# Fitting a minibinder to a Listeria metallo-endopeptidase

A tyrosine sits on a strand of the ImmA/IrrE family metallo-endopeptidase from Listeria, offering a binder both an aromatic ring to lean against and a backbone to hydrogen bond with. Around it lies a mix of hydrophobic and charged side chains, and this surface was the site for a 72-residue minibinder.

Target sequence: MYNLDEMVARIYKELEIEAGKIYMHTICAKLNIILRVCEEESSHMVYRGTYYIIVDSRNSPQAQTFDFAHELAHFLLHDGNQRKSSRVYIEYQERQANNFAERFLVPMFLLRQLELPNDRADAAYLVEKTFKVDAELAKKRLALYERQLYEEYKNRYAW

Starting binder: MSFFETLVDLVKEIRKSFAEYRKENAELAARIDIFEIFDYFMAENLAALFEKFKLDGPVSEFTVNLGLSRKR

Here is the predicted structure of the unmutated complex.
Amino acid sequence: MYNLDEMVARIYKELEIEAGKIYMHTICAKLNIILRVCEEESSHMVYRGTYYIIVDSRNSPQAQTFDFAHELAHFLLHDGNQRKSSRVYIEYQERQANNFAERFLVPMFLLRQLELPNDRADAAYLVEKTFKVDAELAKKRLALYERQLYEEYKNRYAW
Amino acid sequence: MSFFETLVDLVKEIRKSFAEYRKENAELAARIDIFEIFDYFMAENLAALFEKFKLDGPVSEFTVNLGLSRKR
Repeated sequence: MYNLDEMVARIYKELEIEAGKIYMHTICAKLNIILRVCEEESSHMVYRGTYYIIVDSRNSPQAQTFDFAHELAHFLLHDGNQRKSSRVYIEYQERQANNFAERFLVPMFLLRQLELPNDRADAAYLVEKTFKVDAELAKKRLALYERQLYEEYKNRYAW
Repeated sequence: MSFFETLVDLVKEIRKSFAEYRKENAELAARIDIFEIFDYFMAENLAALFEKFKLDGPVSEFTVNLGLSRKR
């Protein structure tokens, strides 16, 4: 079982990634992944031990970055292995890849460093612009962060 | 002639051929899930696809994920 927030923080450090600067070609070069941005549905392949990612250029920049992070999750977590798997297990892997992508694009350790305004709309806009993600992802990450802060507060005072 | 273009073309052909395979094997497609029938498709067809696209290496080491269950 992976702690995705810890994994993302380690990856950011090792690959020297900064908030909102998901440079797909640079990341792929460091990881020996072959990247193709073209008019084809996003996917990944393994051929002769080399990992290939296709990112659909027809999508918005935010969707392309998300698709990239989703396929990168398969590289990091799933071996590219097509083992005989139930539909339930495959759906689990896709959910895990989406969960990774969300955390990779808007990392918890960087959210904690932001000085967020009290107004929820202003906070969501700051996240959107800092991490260069669409508004829906920014709002989703903020809601999760607020929930986590509440749980941390509750646990500190649960006694 | 680019090698990248060859692999993109392979992915396009896999998607197309798999759709045709599912139609030709409709009874099987109704009985098992899409990932199982994809495994059958790849087992029966990948060698021929490698030959068509002049790709080297054992087909057993090739994997592809087309996002058959992906939801956005």

In the starting design, the binder's first helix lay across the target's strands, and a short binder strand paired with target H44 and V46. Binder F3, F50, L55 and F62 gathered around the tyrosine, target Y47. Every structure and binding verdict here was computed from a model, not measured.

## 1. R15->N + F62->M

Once R15->N + F62->M was made, the binder was predicted to grip the target more loosely than the starting design did. Binder R15, in the first helix, had formed salt bridges with target E40 and E41, while F62, on the binder's strand, had rested against target M45 and Y47.

Asparagine has no charge and methionine has no ring, so either swap could have hurt. The variant could not be placed reliably on the target, and the start remained the working design.

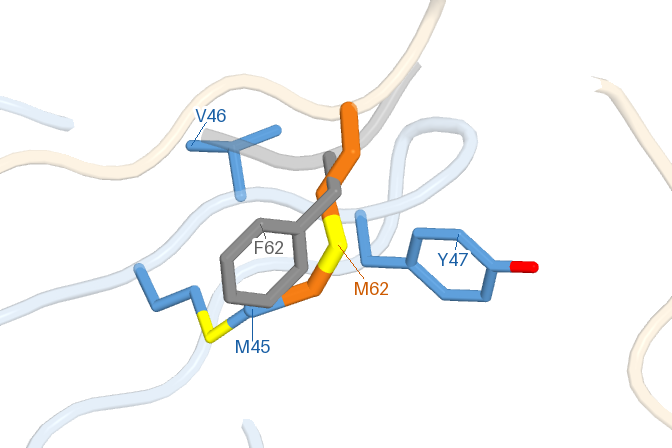
Binder F62->M beside target M45, V46 and Y47, with the old side chain in gray, the new one in orange and target residues in blue. Throughout, dashed lines are the polar contacts of just the one model drawn; the text follows the consensus of the predictions, so the two can differ.

## 2. D56->M + T63->I

After D56->M + T63->I, the binder was expected to bind more loosely. Its loop residue D56 had made a backbone hydrogen bond to target Y47 and a salt bridge to R48. Binder T63 had paired backbone to backbone with target V46 and touched G80.

Both swaps replaced polar side chains with greasy ones, but without a dependable model of the complex, the blame could not be divided. Neither was kept.

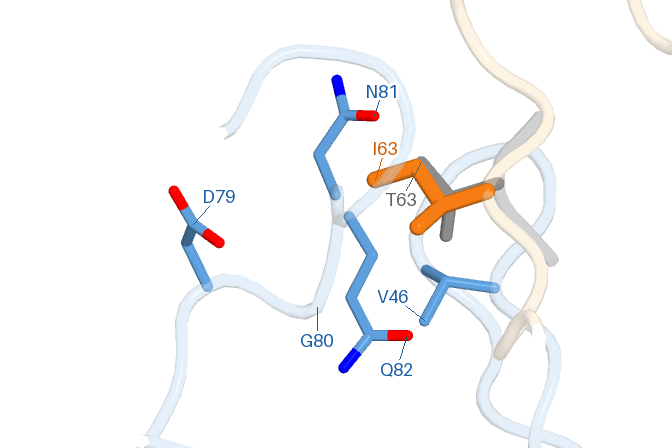
Binder T63->I with target V46, D79, G80, N81 and Q82.

## 3. F4->M

The F4->M variant was predicted to bind more tightly than the working design. In the binder's first helix, F4 had lain against target I34 and R36, whereas methionine touched R36 and Y52. Elsewhere, binder D56 settled against target R48, while binder V8 lost contact with target R36 and binder R72 lost its salt bridge to target D67.

A flexible hydrophobic chain may have followed this surface better than a rigid ring. The swap joined the working design.

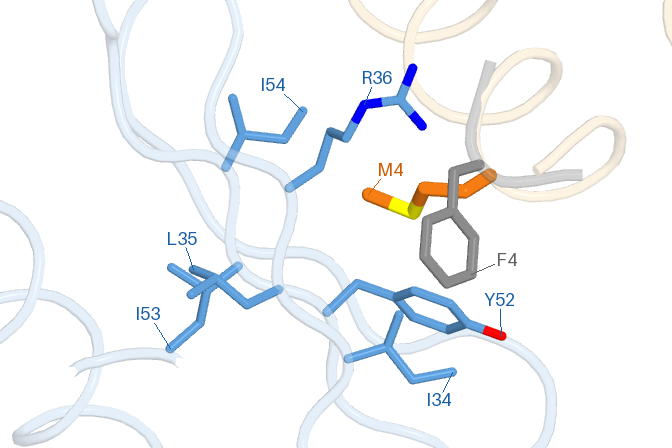
Binder F4->M among target I34, R36, Y52 and I54.

## 4. F62->M

When it came to F62->M alone, predicted binding got far worse. The binder's phenylalanine had sat against target M45 and Y47, and with methionine there, no trustworthy bound arrangement emerged.

The exchange that had helped at binder position 4 therefore did not transfer to the strand, perhaps because this spot needed a broad, flat ring. F62 stayed.

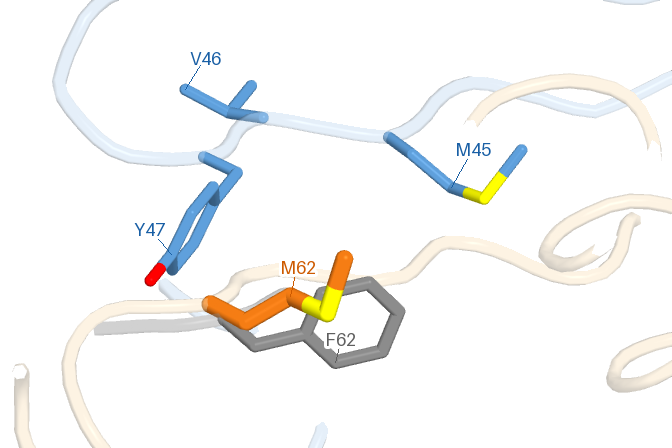
Binder F62->M next to target M45, V46 and Y47.

## 5. D33->L

The computed verdict on D33->L was much weaker binding. Binder D33, in a loop, had touched R87 on a target helix. Leucine put a hydrophobic group near that charged side chain, plausibly a poor match, though the variant's position was too uncertain to confirm it. The working design kept D33.

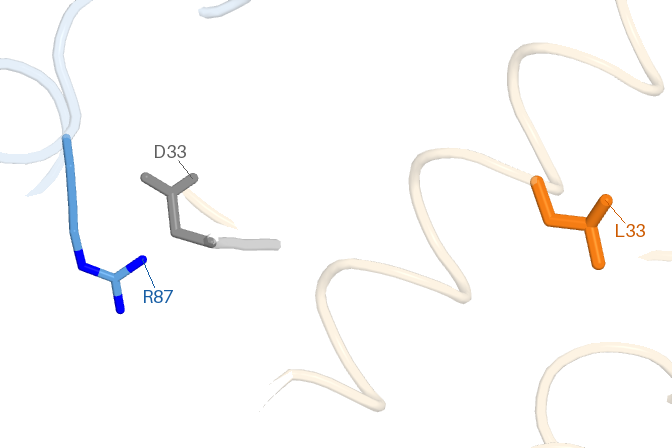
Binder D33->L near target R87, with the variant laid onto the earlier design's pose.

## 6. D56->P

With D56->P in place, the binder was modelled as gripping more tightly than the working design. Proline preserved the loop's backbone hydrogen bond to target Y47 but gave up the aspartate's contact and salt bridge with R48. Binder E61 took over that arginine, gaining a salt bridge, close packing and a hydrogen bond between backbones. Binder L55 eased away from target Y47.

Proline restricts the backbone, and it may have held the loop in a shape that brought E61 into position. The swap was carried forward alongside M4.

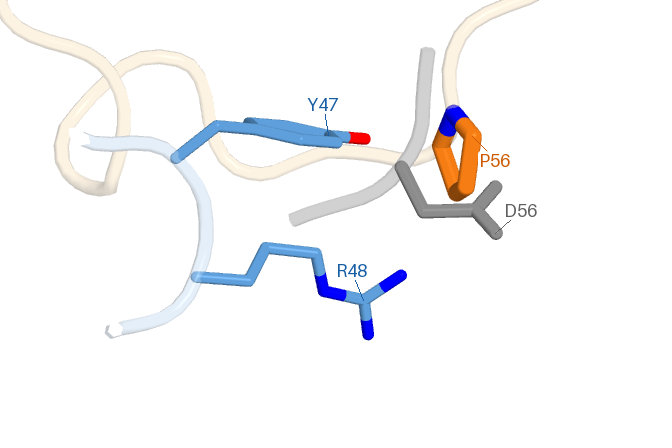
Binder D56->P beside target Y47 and R48.

## 7. R15->N + G57->D

After R15->N + G57->D, the binder was expected to hold on far more loosely. Binder R15 had bridged to target E40 and E41 and hydrogen bonded to the E41 backbone, while G57, in a binder loop, had only grazed target R48.

No reliable complex was obtained. Both variants carrying N15 fared poorly, which suggested that the acidic target loop favored a long, positive partner. Still, R15->N was not isolated, and replacing a flexible glycine could have had its own cost. Both swaps were dropped.

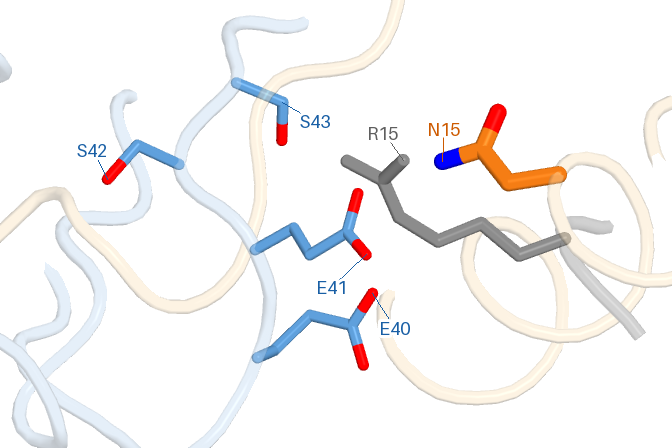
Binder R15->N near target E40, E41, S42 and S43, with the variant laid onto the earlier design's pose.

## 8. D33->S + T63->S

The D33->S + T63->S variant was predicted to bind about as tightly as the working design. Binder S33 no longer held contact with target R87. Binder S63 lost threonine's contact with target N81 but maintained the backbone pairing with V46. The salt bridge from binder R70 to target E94 also disappeared.

Strand pairing runs through the backbone, which probably explained why serine sufficed at 63. The result also hinted that the trouble with D33->L lay more in adding leucine than in losing aspartate. The working design was unchanged.

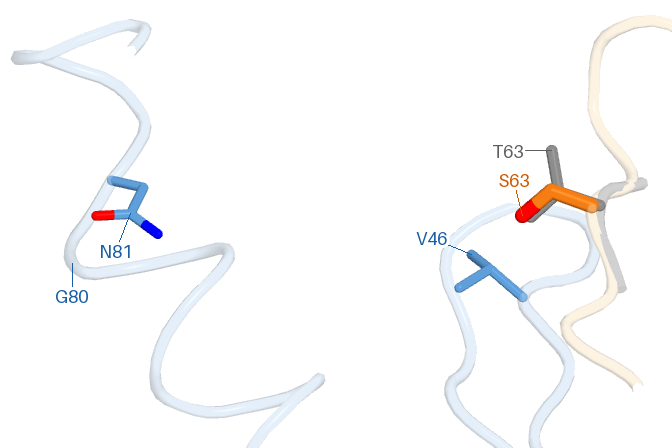
Binder T63->S with target V46, G80 and N81.

## 9. P56->W + N65->Y

As for P56->W + N65->Y, modelled binding got much worse. Binder W56 retained the backbone hydrogen bond to target Y47 and leaned on R48. On the binder's strand, Y65 still paired with target H44, and it traded asparagine's hydrogen bond to Q82 for packing against target G80 and Q82 and hydrogen bonds to their backbones.

Meanwhile, binder E61 lost its salt bridge to target R48, and binder R70 lost its polar links to target H70 and E94. The bulky rings, or the loss of proline, may have unsettled the wider interface despite the local gains. Neither swap was retained.

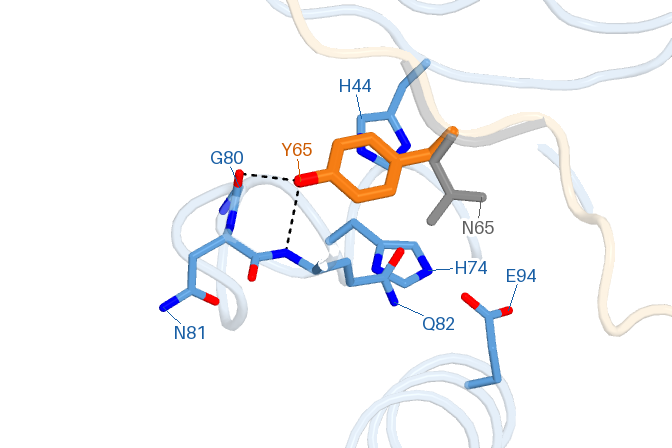
Binder N65->Y among target H44, H74, G80, N81, Q82 and E94.

## 10. I34->D

The verdict on I34->D in the binder was weaker predicted binding. Neither side chain at this third-helix position made lasting contact with the target. Binder D33 gained a salt bridge to target R87, while binder R70 lost its hydrogen bond to target H70 and its salt bridge to E94.

The effect was presumably indirect, perhaps because aspartate supports a helix less well than isoleucine does. The swap was set aside.

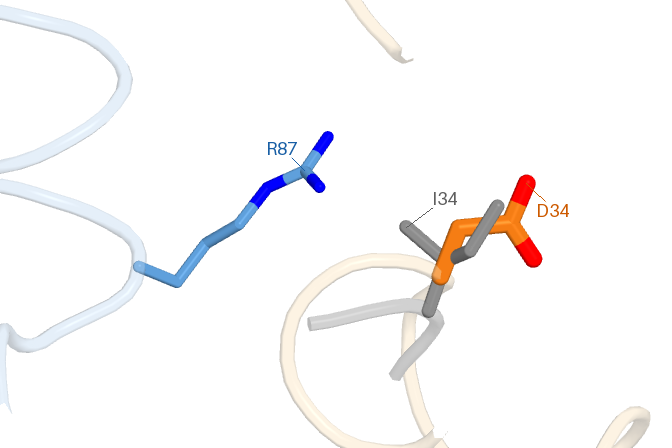
Binder I34->D with target R87.

## 11. F62->M

Once F62->M was made in the design carrying P56, the binder was predicted to grip far more loosely. This time the complex could be read, and methionine touched target M45 and Y47 just as phenylalanine had. However, binder V11 lost contact with target M45, and binder R70 lost its salt bridge to target E94.

Reaching the same neighbors did not guarantee the same fit. The ring may have filled the space more completely and steadied the packing around target M45. F62 was kept again.

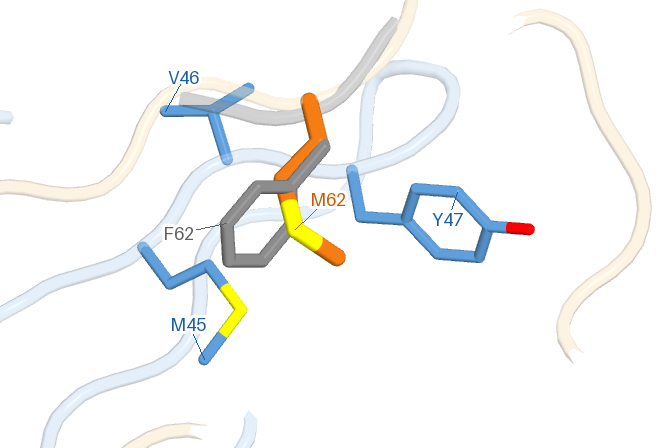
Binder F62->M against target M45, V46 and Y47.

## 12. L55->W

After L55->W, the binder was expected to bind much more weakly. L55, in the binder's loop, had only brushed target Y47. Tryptophan left the binding mode unresolved, so crowding was just a plausible explanation: a light contact does not necessarily mean there is room to spare. Leucine stayed.

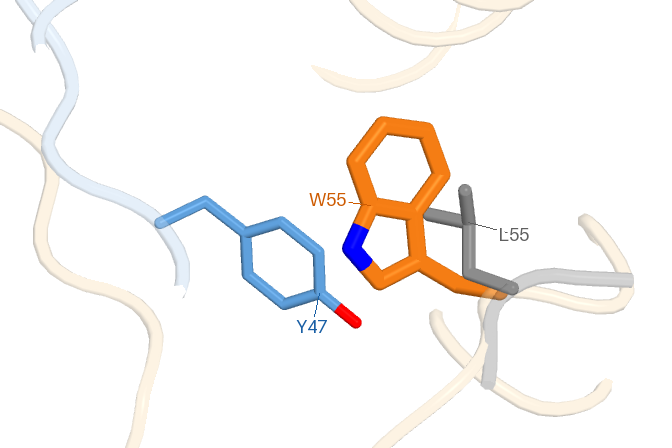
Binder L55->W beside target Y47.

## 13. P56->S + E61->I

The P56->S + E61->I variant was computed to bind far less tightly than the working design. Binder P56 had hydrogen bonded through its backbone to target Y47, and binder E61 had held target R48 through both backbone and side chain.

Serine would loosen the loop, and isoleucine cannot form a salt bridge. Either could have undone the arrangement seen in variant 6, but there was no convincing complex to inspect. Both were discarded.

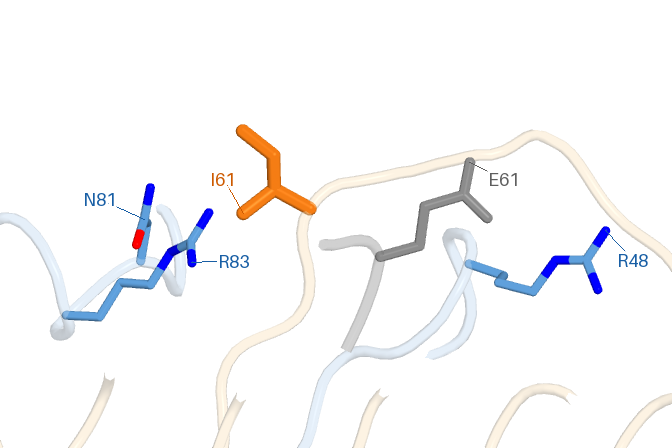
Binder E61->I with target R48, N81 and R83.

## 14. R72->Q

When it came to R72->Q, predicted binding stayed about where it was. The binder's last residue had skimmed target D67 as arginine and came just within reach of target R87 as glutamine. Next door, binder K71 gained a salt bridge to target E41.

The very end of the chain seemed to contribute little either way, and the working design kept R72.

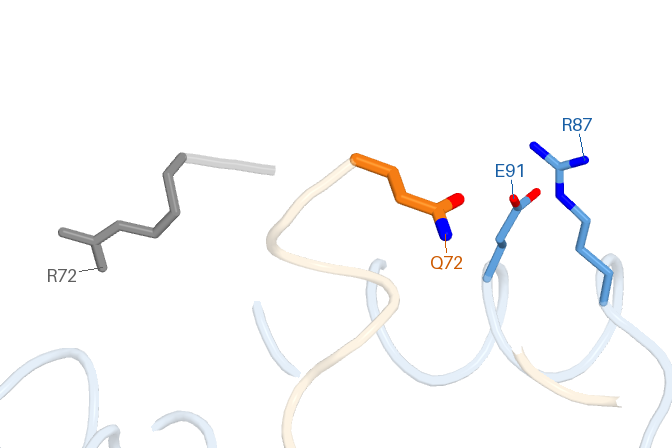
Binder R72->Q near target R87 and E91, with the old binder laid onto the new pose.

## 15. K12->E

The modelled verdict on K12->E was a large loss of binding. Binder K12, in the first helix, had lain against target E40. Reversing its charge would put an acid near both E40 and E41, making repulsion a reasonable inference, although the variant could not be positioned with any certainty. Lysine was retained.

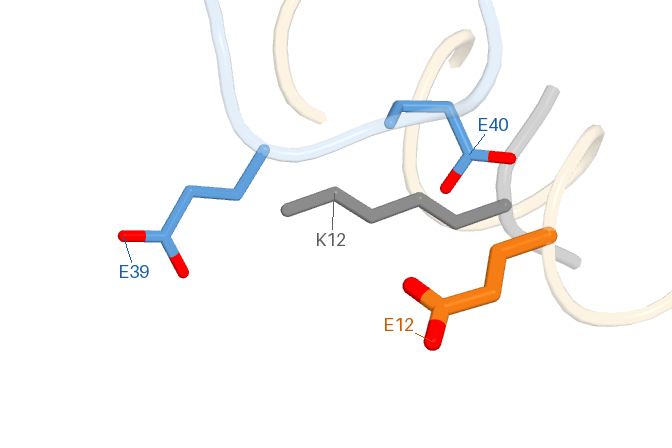
Binder K12->E beside target E39 and E40.

## 16. F3->L + F35->D

With F3->L + F35->D made, the binder was predicted to grip more tightly than the working design. In the first helix, binder F3 had touched target Y47 and Y52, while leucine touched only Y47. Binder L7 and L55 both gained contact with Y47. In the third helix, binder F35 had met target R87 and I90, and aspartate kept only I90.

The smaller leucine may have let its neighbors close around the tyrosine, and aspartate may have suited the positive surroundings of target R87. Neither swap was tested alone, and both entered the working design.

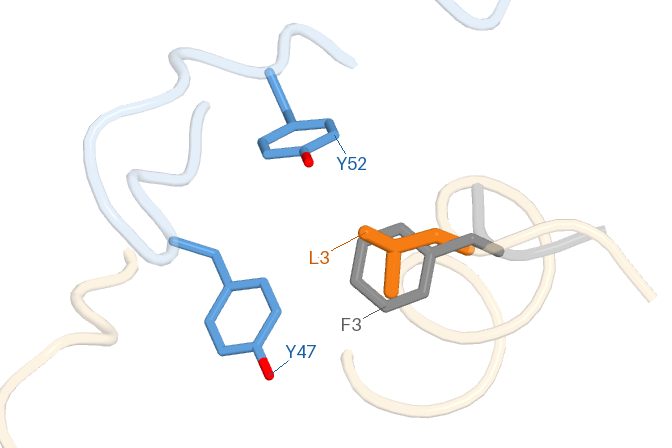
Binder F3->L next to target Y47 and Y52.

## 17. L7->F + L55->F

After L7->F + L55->F, the binder was expected to bind far more loosely. Binder F7, in the first helix, still touched target M45, Y47 and Y52, and the binder's loop residue F55 still met Y47.

Only the salt bridge from binder R70 to target E94 was lost, and variant 8 had tolerated that, so the contacts did not explain the drop. The added rings may have overfilled the space around target Y47. Both leucines stayed.

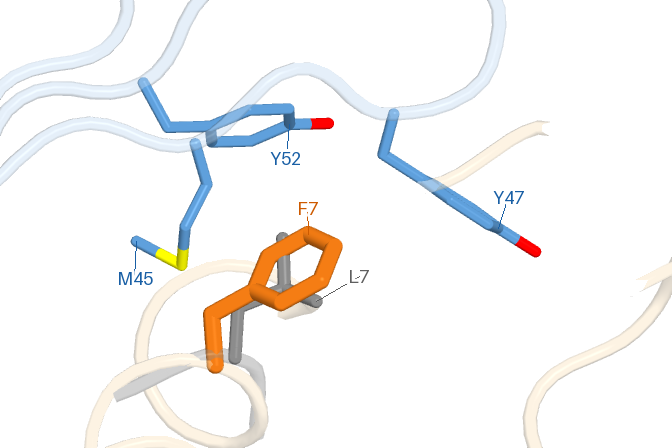
Binder L7->F among target M45, Y47 and Y52.

## 18. D33->G + T63->S

The D33->G + T63->S variant was predicted to bind about as tightly as the working design. Glycine removed the binder loop's contact and salt bridge with target R87, while binder S63 preserved the backbone pairing with target V46. Binder R70 exchanged its polar links to target H70 and E94 for a salt bridge to D67.

As in variant 8, small residues appeared acceptable at both positions. With no clear gain, neither swap was adopted.

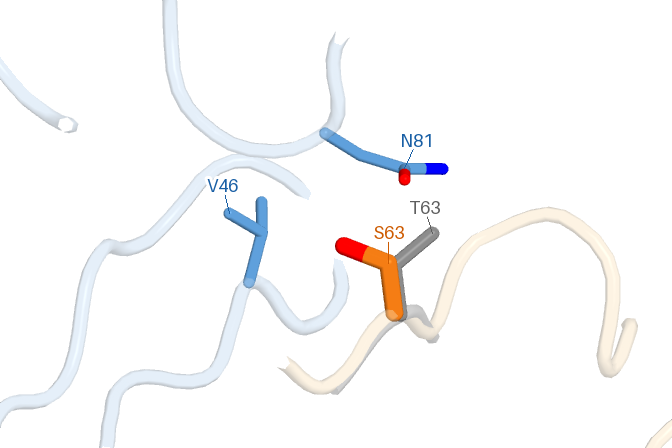
Binder T63->S with target V46 and N81.

## The final design

The best design overall was variant 16, which carried F3->L + F4->M + F35->D + D56->P. It was predicted to bind far better than the start, and its interface was modelled with confidence.

Final binder: MSLMETLVDLVKEIRKSFAEYRKENAELAARIDIDEIFDYFMAENLAALFEKFKLPGPVSEFTVNLGLSRKR

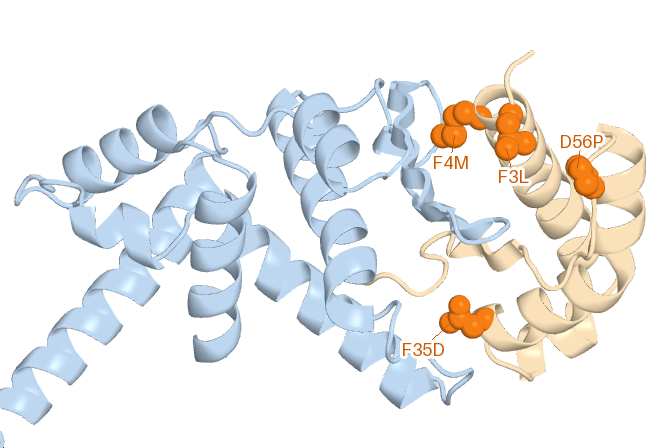
The whole final complex, with the target in pale blue, the binder in pale orange and the side chains that differ from the start as orange spheres.

## What this target wants from a binder

The predictions favored a closely fitted hydrophobic cluster around target M45, Y47 and Y52. The binder supplied it with medium-sized side chains at L3, M4, L7 and L55, supported by V8, V11, F50 and V64. Position 62 needed its aromatic ring, with methionine faring badly whenever it was tried. Extra bulk was disfavored, whether tryptophan at 55 or phenylalanines at 7 and 55 together.

Alongside that cluster, the favored models paired the backbones of binder E61, T63 and N65 with target R48, V46 and H44. Proline was the preferred residue at binder position 56, with E61 supplying an acid for target R48. Opposite target E40 and E41, the predictions favored positive side chains at binder 12 and probably 15, and strongly disfavored glutamate at 12.

There was more freedom at the edges. Predicted binding held with glutamine at binder 72, and with serine or glycine at 33 alongside serine at 63. Even there, the predictions argued against leucine at binder 33 and aspartate at binder 34.